Engineer: The target is an NADH-dependent flavin reductase from Alphaproteobacteria: MSDSAIFDATSIRALRDCCSRFATGVAVITTRTPEGDHGMTLSAFMSVSLDPPLICISVDKRAKMLPRIEASEQYVVNVLPEHMRAHALHFAGRPEAGLTDLFEERYGLPVLREAAAVIVTDLVQCVTAGDHVLLVGHVRHFRHDSFARPLLWYAGEFGSLAAWANPAI

The starting nanobody, numbered sequentially along its chain, is: EVQLVESGGGLVQAGGSLRLSCAASGSILYIRRMGWYRQAPGKQRVVVASIGLLGSADYSNSVKGRFTISRDNAKNTVYLQMNSLKPEDTAVYYCWLLGVYDRQYWGQGTQVTVSS

Co-folded model of the target and the binder:
Amino acid sequence: MSDSAIFDATSIRALRDCCSRFATGVAVITTRTPEGDHGMTLSAFMSVSLDPPLICISVDKRAKMLPRIEASEQYVVNVLPEHMRAHALHFAGRPEAGLTDLFEERYGLPVLREAAAVIVTDLVQCVTAGDHVLLVGHVRHFRHDSFARPLLWYAGEFGSLAAWANPAI
Amino acid sequence: EVQLVESGGGLVQAGGSLRLSCAASGSILYIRRMGWYRQAPGKQRVVVASIGLLGSADYSNSVKGRFTISRDNAKNTVYLQMNSLKPEDTAVYYCWLLGVYDRQYWGQGTQVTVSS
């Protein structure tokens, strides 16, 4: 008996919509190849381990970024602050003509200048998971801006934090 | 602890071929790069080839086009196919592994001797 009949396009959209209720930040994943510097917006970022220091991103098998990361075996997670919505759109395929000179070079890789957090990795594990690949990165370098307010993604929409209800926590 | 077991060295005539292999075992969770170094008598140990997780390979100029590195991640094993061997390739060949925290692990070495 095949269960494929219960996962049609409507069910897939419903699952995506359900998952979207888990609010996230927004990141731009960057890497460098001989063809140049590349970026891709995603929200599927997860911290994995402190010892060893590992993070993970989930990348659609069809993404142009996937073969680029596979070739470089490195990626940077650039967590976006709330004022960089235009960057999120740009690296999601909606280019913004006024967005130039976006990257600085750090550790041989492109990094977004105003990112709220930057995590530089070497690839240590790839796991095929259905229509995505999980890319586990060993953290080489990291930094963050403690004063940055994040760009949020919720229910298919960009958002911002309200004022902190309890900022000391 | 981590153990590296090399095999495939030996004596071969110039123009011949050898295939080195090195299996890693022990408490290894993540292997970022694997490779081969060599040390000729009276010389420093130098890189021959290395390969990343997904097959991105680097070769020294002296072996490029003659040697091929590959790895089998399921077996934690790295291979070096050495073709068109020259007397200059005579050395002890060391398996090398780069793990987390940039820790390096070394095999005990296998002798390769190329006679003219």
């Amino acid at each position: 008996m095949s269960d494929s009949a219960i996962f049609d396009a409507t069910s897939i959209r419903a699952l995506r919509d359900c998952c979207s209720r888990f609010a996230t930040g927004v990141a731009v994943i960057t890497t460098r190849t001989p063809e140049g510097d590349h970026g891709m917006t995603l929200s599927a970022f997860m911290s994995v381990s402190l010892d060893p220091p590992l993070i993970c991103i989930s990348v659609d098998k069809r993404a142009k970024m996937l073969p680029r990361i596979e070739a470089s075996e490195q990626y940077v997670v650039n967590v976006l602050p709330e004022h960089m919505r235009a960057h999120a759109l740009h690296f999601a395929g909606r280019p913004e003509a006024g967005l130039t000179d976006l990257f600085e070079e750090r550790y041989g890789l492109p990094v977004l200048r105003e990112a709220a957090a930057v995590i530089v990795t070497d690839l240590v594990q790839c796991v095929t998971a259905g229509d995505h690949v999980l890319l586990v990165g060993h953290v080489r370098h990291f930094r963050h801006d403690s004063f940055a307010r994040p760009l949020l993604w919720y229910a298919g929409e960009f958002g911002s934090l309200a004022a902190w209800a309890n900022p000391a926590i | 602890e981590v153990q590296l077991v090399e095999s495939g060295g030996g004596l071969v005539q110039a123009g011949g071929s050898l295939r080195l292999s090195c299996a890693a075992s022990g408490s290894i969770l993540y292997i970022r790069r694997m490779g081969w170094y060599r040390q000729a008598p009276g010389k420093q140990r130098v890189v021959v080839a290395s390969i990343g997780l997904l097959g991105s390979a680097d070769y020294s100029n002296s072996v490029k086009g003659r040697f091929t590195i590959s790895r089998d991640n399921a077996k934690n094993t790295v291979y070096l196919q050495m073709n068109s061997l020259k007397p200059e390739d005579t050395a002890v060949y060391y398996c090398w592994l780069l793990g987390v925290y940039d820790r390096q692990y070394w095999g005990q070495g296998t002798q390769v001797t190329v006679s003219s």

Analyst: All structures and outcomes here are computed predictions, not measurements.

Engineer: What is expected from mutating binder Gly52 to Asp and Ser56 to Tyr?

Analyst: Binding is likely far weaker than at the start. In CDR2, Gly52 grazes target Glu73, and Ser56 makes a backbone hydrogen bond to it. The variant has no reliable pose. Aspartate might repel that glutamate, but the two mutations' effects cannot be separated. The starting design remains the parent.

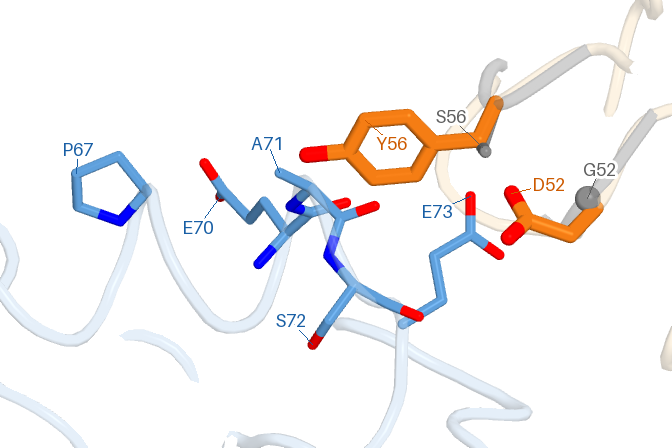
Gly52 to Asp and Ser56 to Tyr, overlaid on the parent's pose, with old side chains gray, new ones orange, and target Pro67, Glu70, Ala71, Ser72 and Glu73 blue. In every panel, a dashed line is a polar contact in that particular model; the discussion ignores those that don't recur across predictions.

Engineer: Does binder Leu53 to Phe disrupt association?

Analyst: Yes, the predicted disruption is severe, so the parent stays. Leu53 in CDR2 lies against a target strand at Leu123, Val124 and Gln125. With phenylalanine, no dependable complex emerges, suggesting that a rigid aromatic ring is too bulky there.

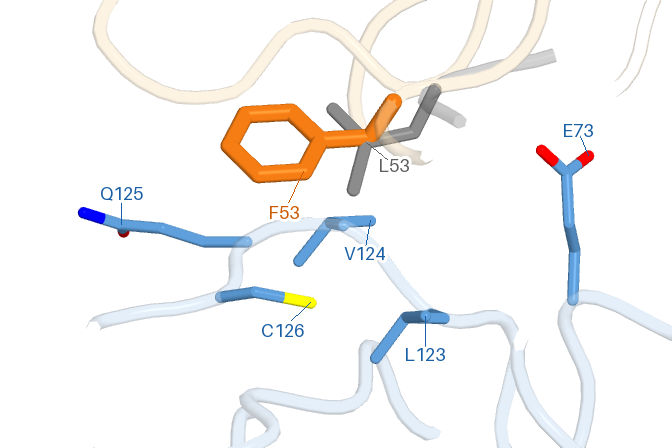
Leu53 to Phe, with target Glu73 and Leu123 through Cys126.

Engineer: Should I worry about binder Val100 to Ile?

Analyst: No, it is predicted to enhance binding, and this variant becomes the parent. Both side chains, in CDR3, meet target Pro52 and His138, so the extra carbon may fill that space better. Binder Asp102 gains a salt bridge to target Arg140. Binder Tyr101 trades hydrogen bonds with target Asp51 and His138 for packing against His138, while binder Tyr30 leaves target Pro52.

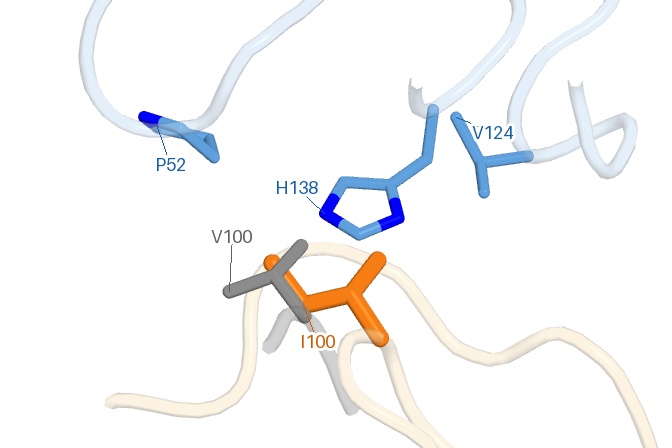
Val100 to Ile, with target Pro52, Val124 and His138.

Engineer: How does binder Arg103 to Lys compare with the parent?

Analyst: Binding is likely comparable, and the mutation is not kept. Neither side chain at this CDR3 position holds a lasting contact with the target, and both are positive, which probably explains the indifference.

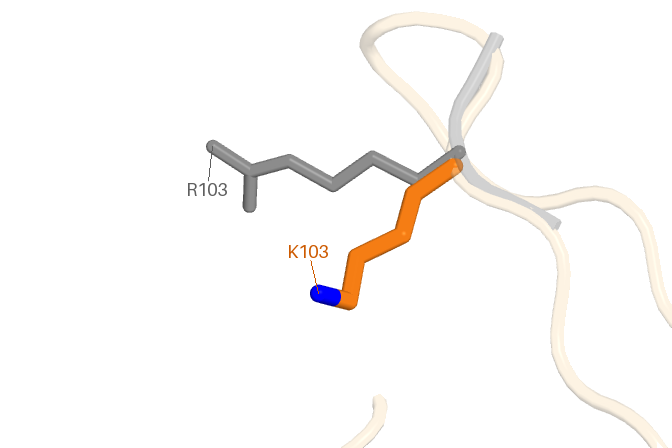
Arg103 to Lys, with no target residue near enough to draw.

Engineer: Do binder Arg32 to Lys and Asp102 to Glu disrupt association?

Analyst: Yes, modelled binding weakens, so both are dropped. Position 32 in CDR1 keeps its salt bridge to target Asp122, as does position 102 to target Arg140. New hydrogen bonds appear, including one from Lys32 to target His138. However, binder Arg33 loses its salt bridge to target Glu73, and binder Tyr101 stops packing against His138. Preserving charge is apparently insufficient when side-chain shape and reach change.

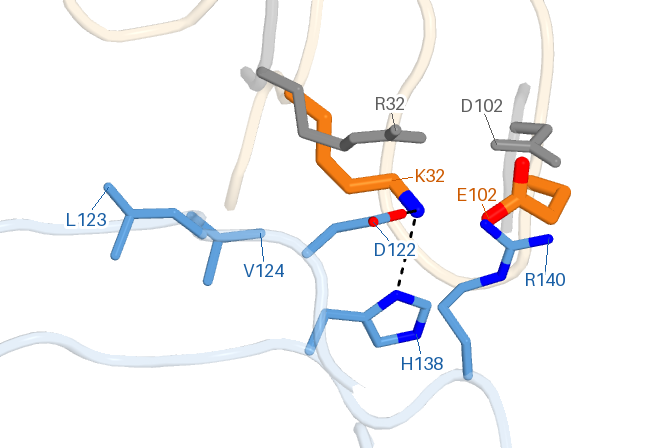
Arg32 to Lys and Asp102 to Glu, with target Asp122, Val124, His138 and Arg140.

Engineer: Is binder Tyr101 to Arg cause for concern?

Analyst: No, predicted binding is about the same, and the parent stays. Tyrosine rests against target Pro53 and His138, whereas arginine only skims that area. New packing elsewhere may compensate: binder Arg33 against target Glu73, and binder Leu53 against target Cys126.

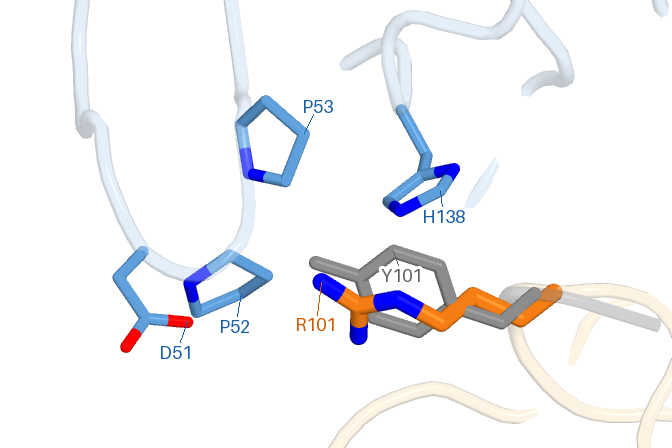
Tyr101 to Arg, with target Asp51, Pro52, Pro53 and His138.

Engineer: What is expected from binder Leu53 to Phe now that the parent carries Ile100?

Analyst: Binding is again likely to be greatly impaired, and leucine stays. It still sits against target Leu123, Val124 and Gln125, while the variant cannot be placed reliably. The same result in two backgrounds points to a local problem with fitting the ring.

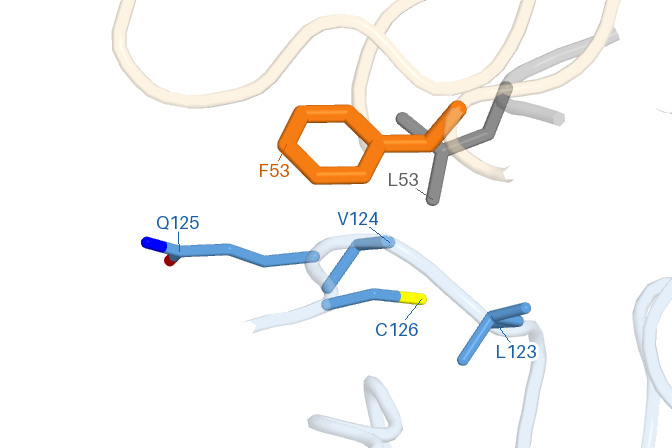
Leu53 to Phe, with target Leu123, Val124, Gln125 and Cys126.

Engineer: Do binder Tyr30 to Phe and Tyr101 to Phe interfere with association?

Analyst: Yes, binding is predicted to weaken, and neither is kept. Each mutation removes a hydroxyl. Phe30 in CDR1 retains contact with target Leu54, Val124 and Gln125. Phe101 retains target Pro53 and His138 and adds Pro52, which binder Leu29 also reaches. These contacts do not explain the decline.

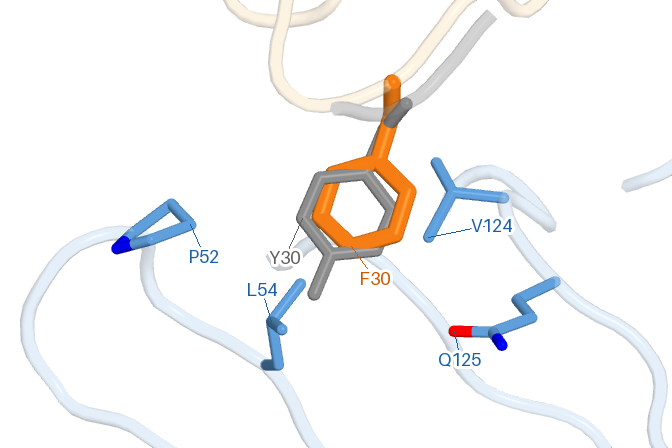
Tyr30 to Phe, with target Pro52, Leu54, Val124 and Gln125.

Engineer: Should I worry about binder Tyr30 to Leu with Ser56 to His?

Analyst: No, binding is expected to improve, and both enter the parent. Leu30 gives up target Gln125 but keeps target Leu54 and Val124, suitable partners for an aliphatic side chain. Ser56 only brushes target Ala71 and Glu73, whereas the larger histidine settles against Glu70 and Ala71. Binder Arg33 gains packing with target Glu73, and binder Tyr101 loses target Pro53. Either mutation, or both, could supply the benefit.

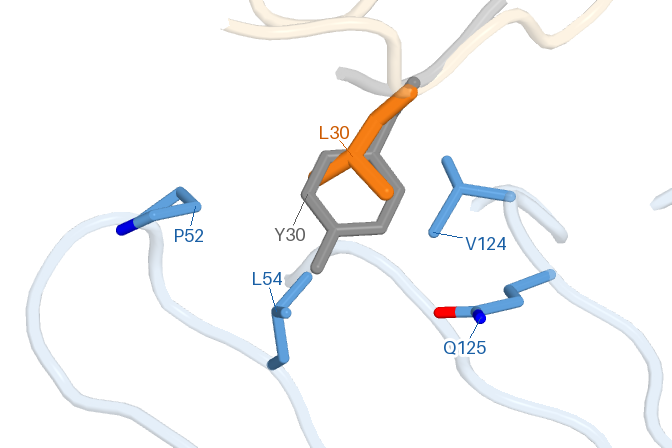
Tyr30 to Leu, with target Pro52, Leu54, Val124 and Gln125.

Engineer: How does binder Arg32 to Pro with Tyr101 to Phe compare?

Analyst: Binding is likely much weaker, so the parent stands. Arg32 lies against target Asp122 and Val124 and forms a salt bridge with the aspartate, while Tyr101 meets target His138. The variant yields no trustworthy pose. Proline cannot make that bridge and may distort CDR1, though its effect is not isolated.

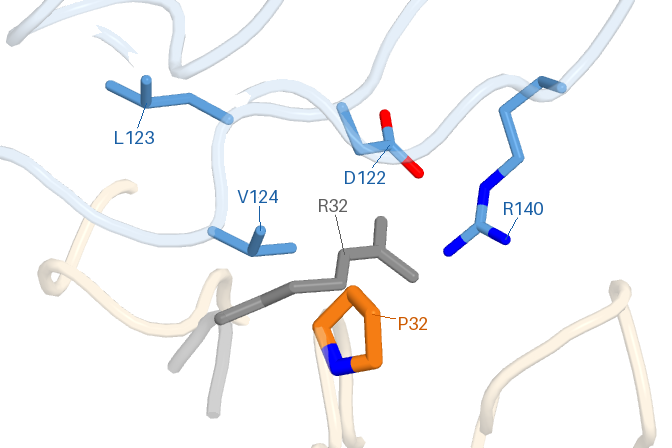
Arg32 to Pro, with target Asp122, Leu123, Val124 and Arg140.

Engineer: Do binder Leu53 to Val and Tyr101 to Arg disrupt association?

Analyst: No, association is predicted to strengthen, and both are carried forward. Val53 keeps target Leu123, Val124 and Gln125 and adds Cys126. Binder Leu54 gains target Ile69 and Leu135, although binder His56 loses target Ala71. Arg101 merely grazes target His138, where tyrosine packs. Since Tyr101 to Arg alone looks neutral in an earlier parent, valine is the likelier contributor, perhaps because its shorter side chain lets CDR2 sit closer.

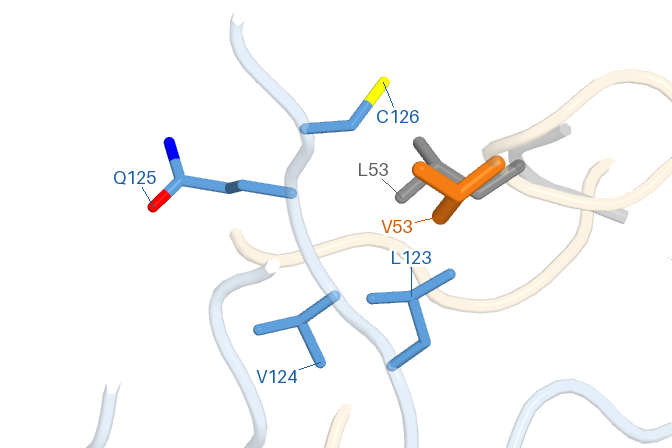
Leu53 to Val, with target Leu123, Val124, Gln125 and Cys126.

Engineer: Should binder Val53 to His with Arg101 to Gln concern me?

Analyst: Yes, predicted binding worsens sharply, and both are discarded. His53 gains a hydrogen bond to the backbone of target Val124 but loses Cys126. Gln101 has no persistent contact, though arginine has little to lose. A poorly fitting ring at 53 would agree with the phenylalanine variants, but this pair cannot establish that.

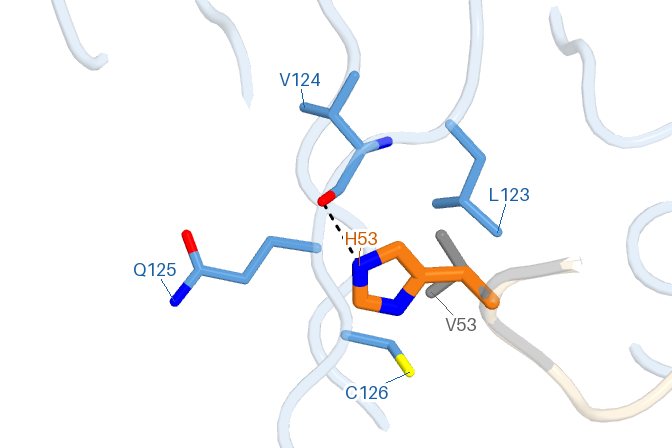
Val53 to His, with target Leu123, Val124, Gln125 and Cys126.

Engineer: What is the outlook for binder Gly55 to Asn with Asp102 to Gly?

Analyst: Binding is likely impaired, leaving the parent unchanged. Position 55 in CDR2 only brushes target Glu70 with either residue. Gly102 loses the salt bridge to target Arg140 and makes no stable replacement contact. That is a plausible cost, although removing one glycine and adding another could also alter the loops.

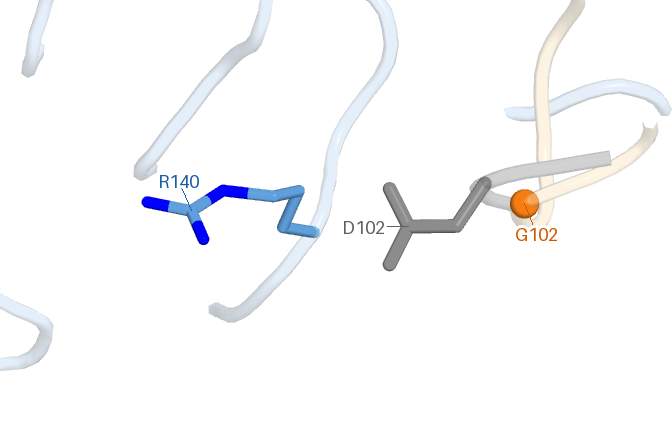
Asp102 to Gly, with target Arg140.

Engineer: Does binder Asp102 to Tyr disrupt association?

Analyst: Yes, computed binding is weaker, so aspartate stays. Tyrosine removes a negative charge near target Asp122, but it replaces the salt bridge to target Arg140 with a glancing contact. Binder Arg32 also no longer sits near the like-charged Arg140. This single mutation suggests that the bridge is worth more than relief from those repulsions.

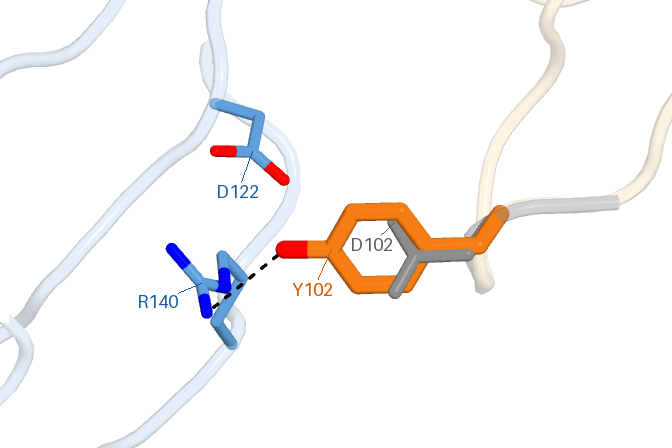
Asp102 to Tyr, with target Asp122 and Arg140.

Engineer: Should I worry about binder Val53 to Ile with Leu54 to Phe?

Analyst: Yes, binding is predicted to be far worse, and neither is kept. Ile53 touches the same strand residues as valine. Binder Leu54 nestles between target Ile69 and Glu70 on a helix and Leu123, Cys126 and Leu135 on strands. Phe54 loses Ile69 while adding target Leu66 and Val133. The contacts alone do not explain so large a drop, though two enlarged neighbors may crowd the site.

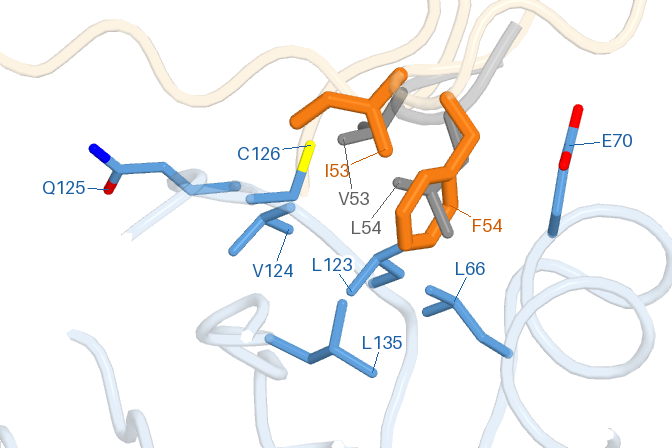
Val53 to Ile and Leu54 to Phe, with target Leu66, Glu70, Leu123 through Cys126, and Leu135.

Engineer: How does binder Leu54 to Ile compare with the parent?

Analyst: Binding is likely weaker, so leucine remains. Isoleucine keeps target Glu70, Leu123 and Cys126 but loses Ile69 and Leu135. The two side chains are equal in size, so shape probably matters: leucine branches farther from the backbone and seems to reach those hydrophobic residues better.

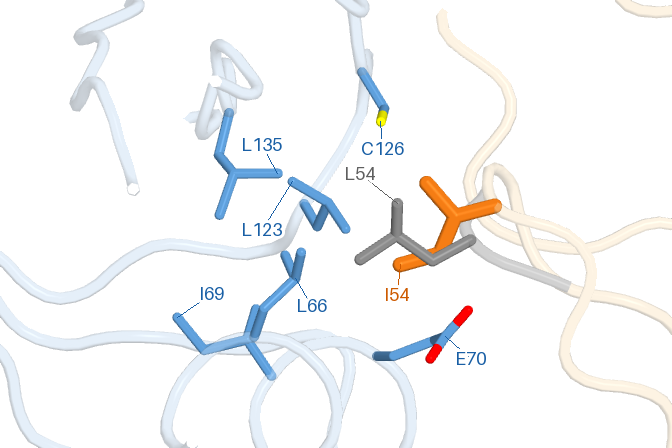
Leu54 to Ile, with target Leu66, Ile69, Glu70, Leu123, Cys126 and Leu135.

Engineer: Do binder Ile31 to Leu and Arg32 to Gly disrupt association?

Analyst: Yes, the predicted loss is large, and the parent stays. Ile31 only skims target Val124, while Arg32 packs and pairs with target Asp122. No reliable pose emerges for the variant. Glycine removes the charged side chain and may loosen CDR1, but a contribution from Leu31 cannot be excluded.

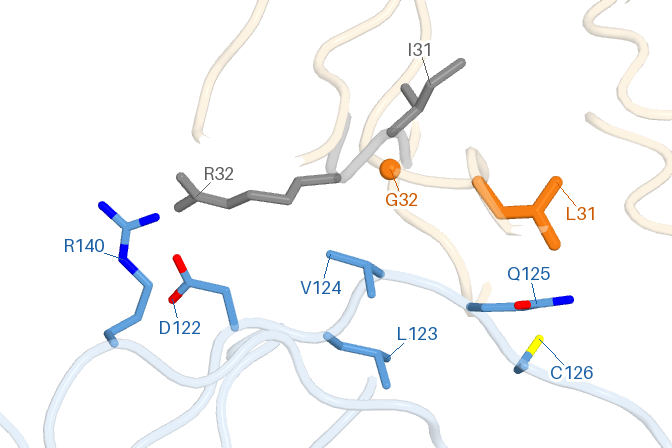
Ile31 to Leu and Arg32 to Gly, with target Asp122 through Cys126 and Arg140.

Engineer: Which design is best overall?

Analyst: The one carrying Tyr30 to Leu, Leu53 to Val, Ser56 to His, Val100 to Ile and Tyr101 to Arg. It has a confidently modelled interface and is predicted to bind far better than the start.

Its sequence is: EVQLVESGGGLVQAGGSLRLSCAASGSILLIRRMGWYRQAPGKQRVVVASIGVLGHADYSNSVKGRFTISRDNAKNTVYLQMNSLKPEDTAVYYCWLLGIRDRQYWGQGTQVTVSS

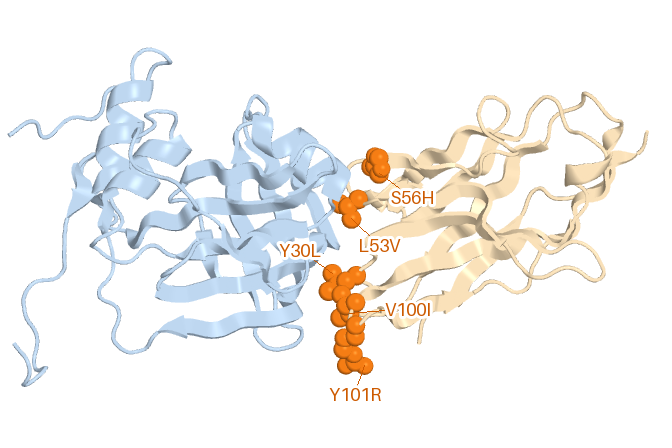
The final complex, with the target pale blue, the binder pale orange, and side chains that differ from the start as orange spheres.

Engineer: What does this target want from a binder?

Analyst: The predictions favor closely fitting aliphatic side chains in CDR2: valine at binder position 53 along target Leu123 through Cys126, and leucine at 54 reaching target Ile69 and Leu135. They also favor isoleucine at 100 against target His138. Binder Leu30, on target Pro52, Leu54 and Val124, and binder His56, on target Glu70, are supported only as a pair.

Around this packing, the favored design has three salt bridges: binder Arg32 to target Asp122, binder Arg33 to target Glu73, and binder Asp102 to target Arg140. Binder positions 101 and 103 appear less demanding.

The predictions argue against rings at 53, isoleucine at 54, enlarging both residues together, and removing the acid at 102. Every variant replacing Arg32 also fares worse, though always alongside another mutation, so keeping that arginine is the cautious choice.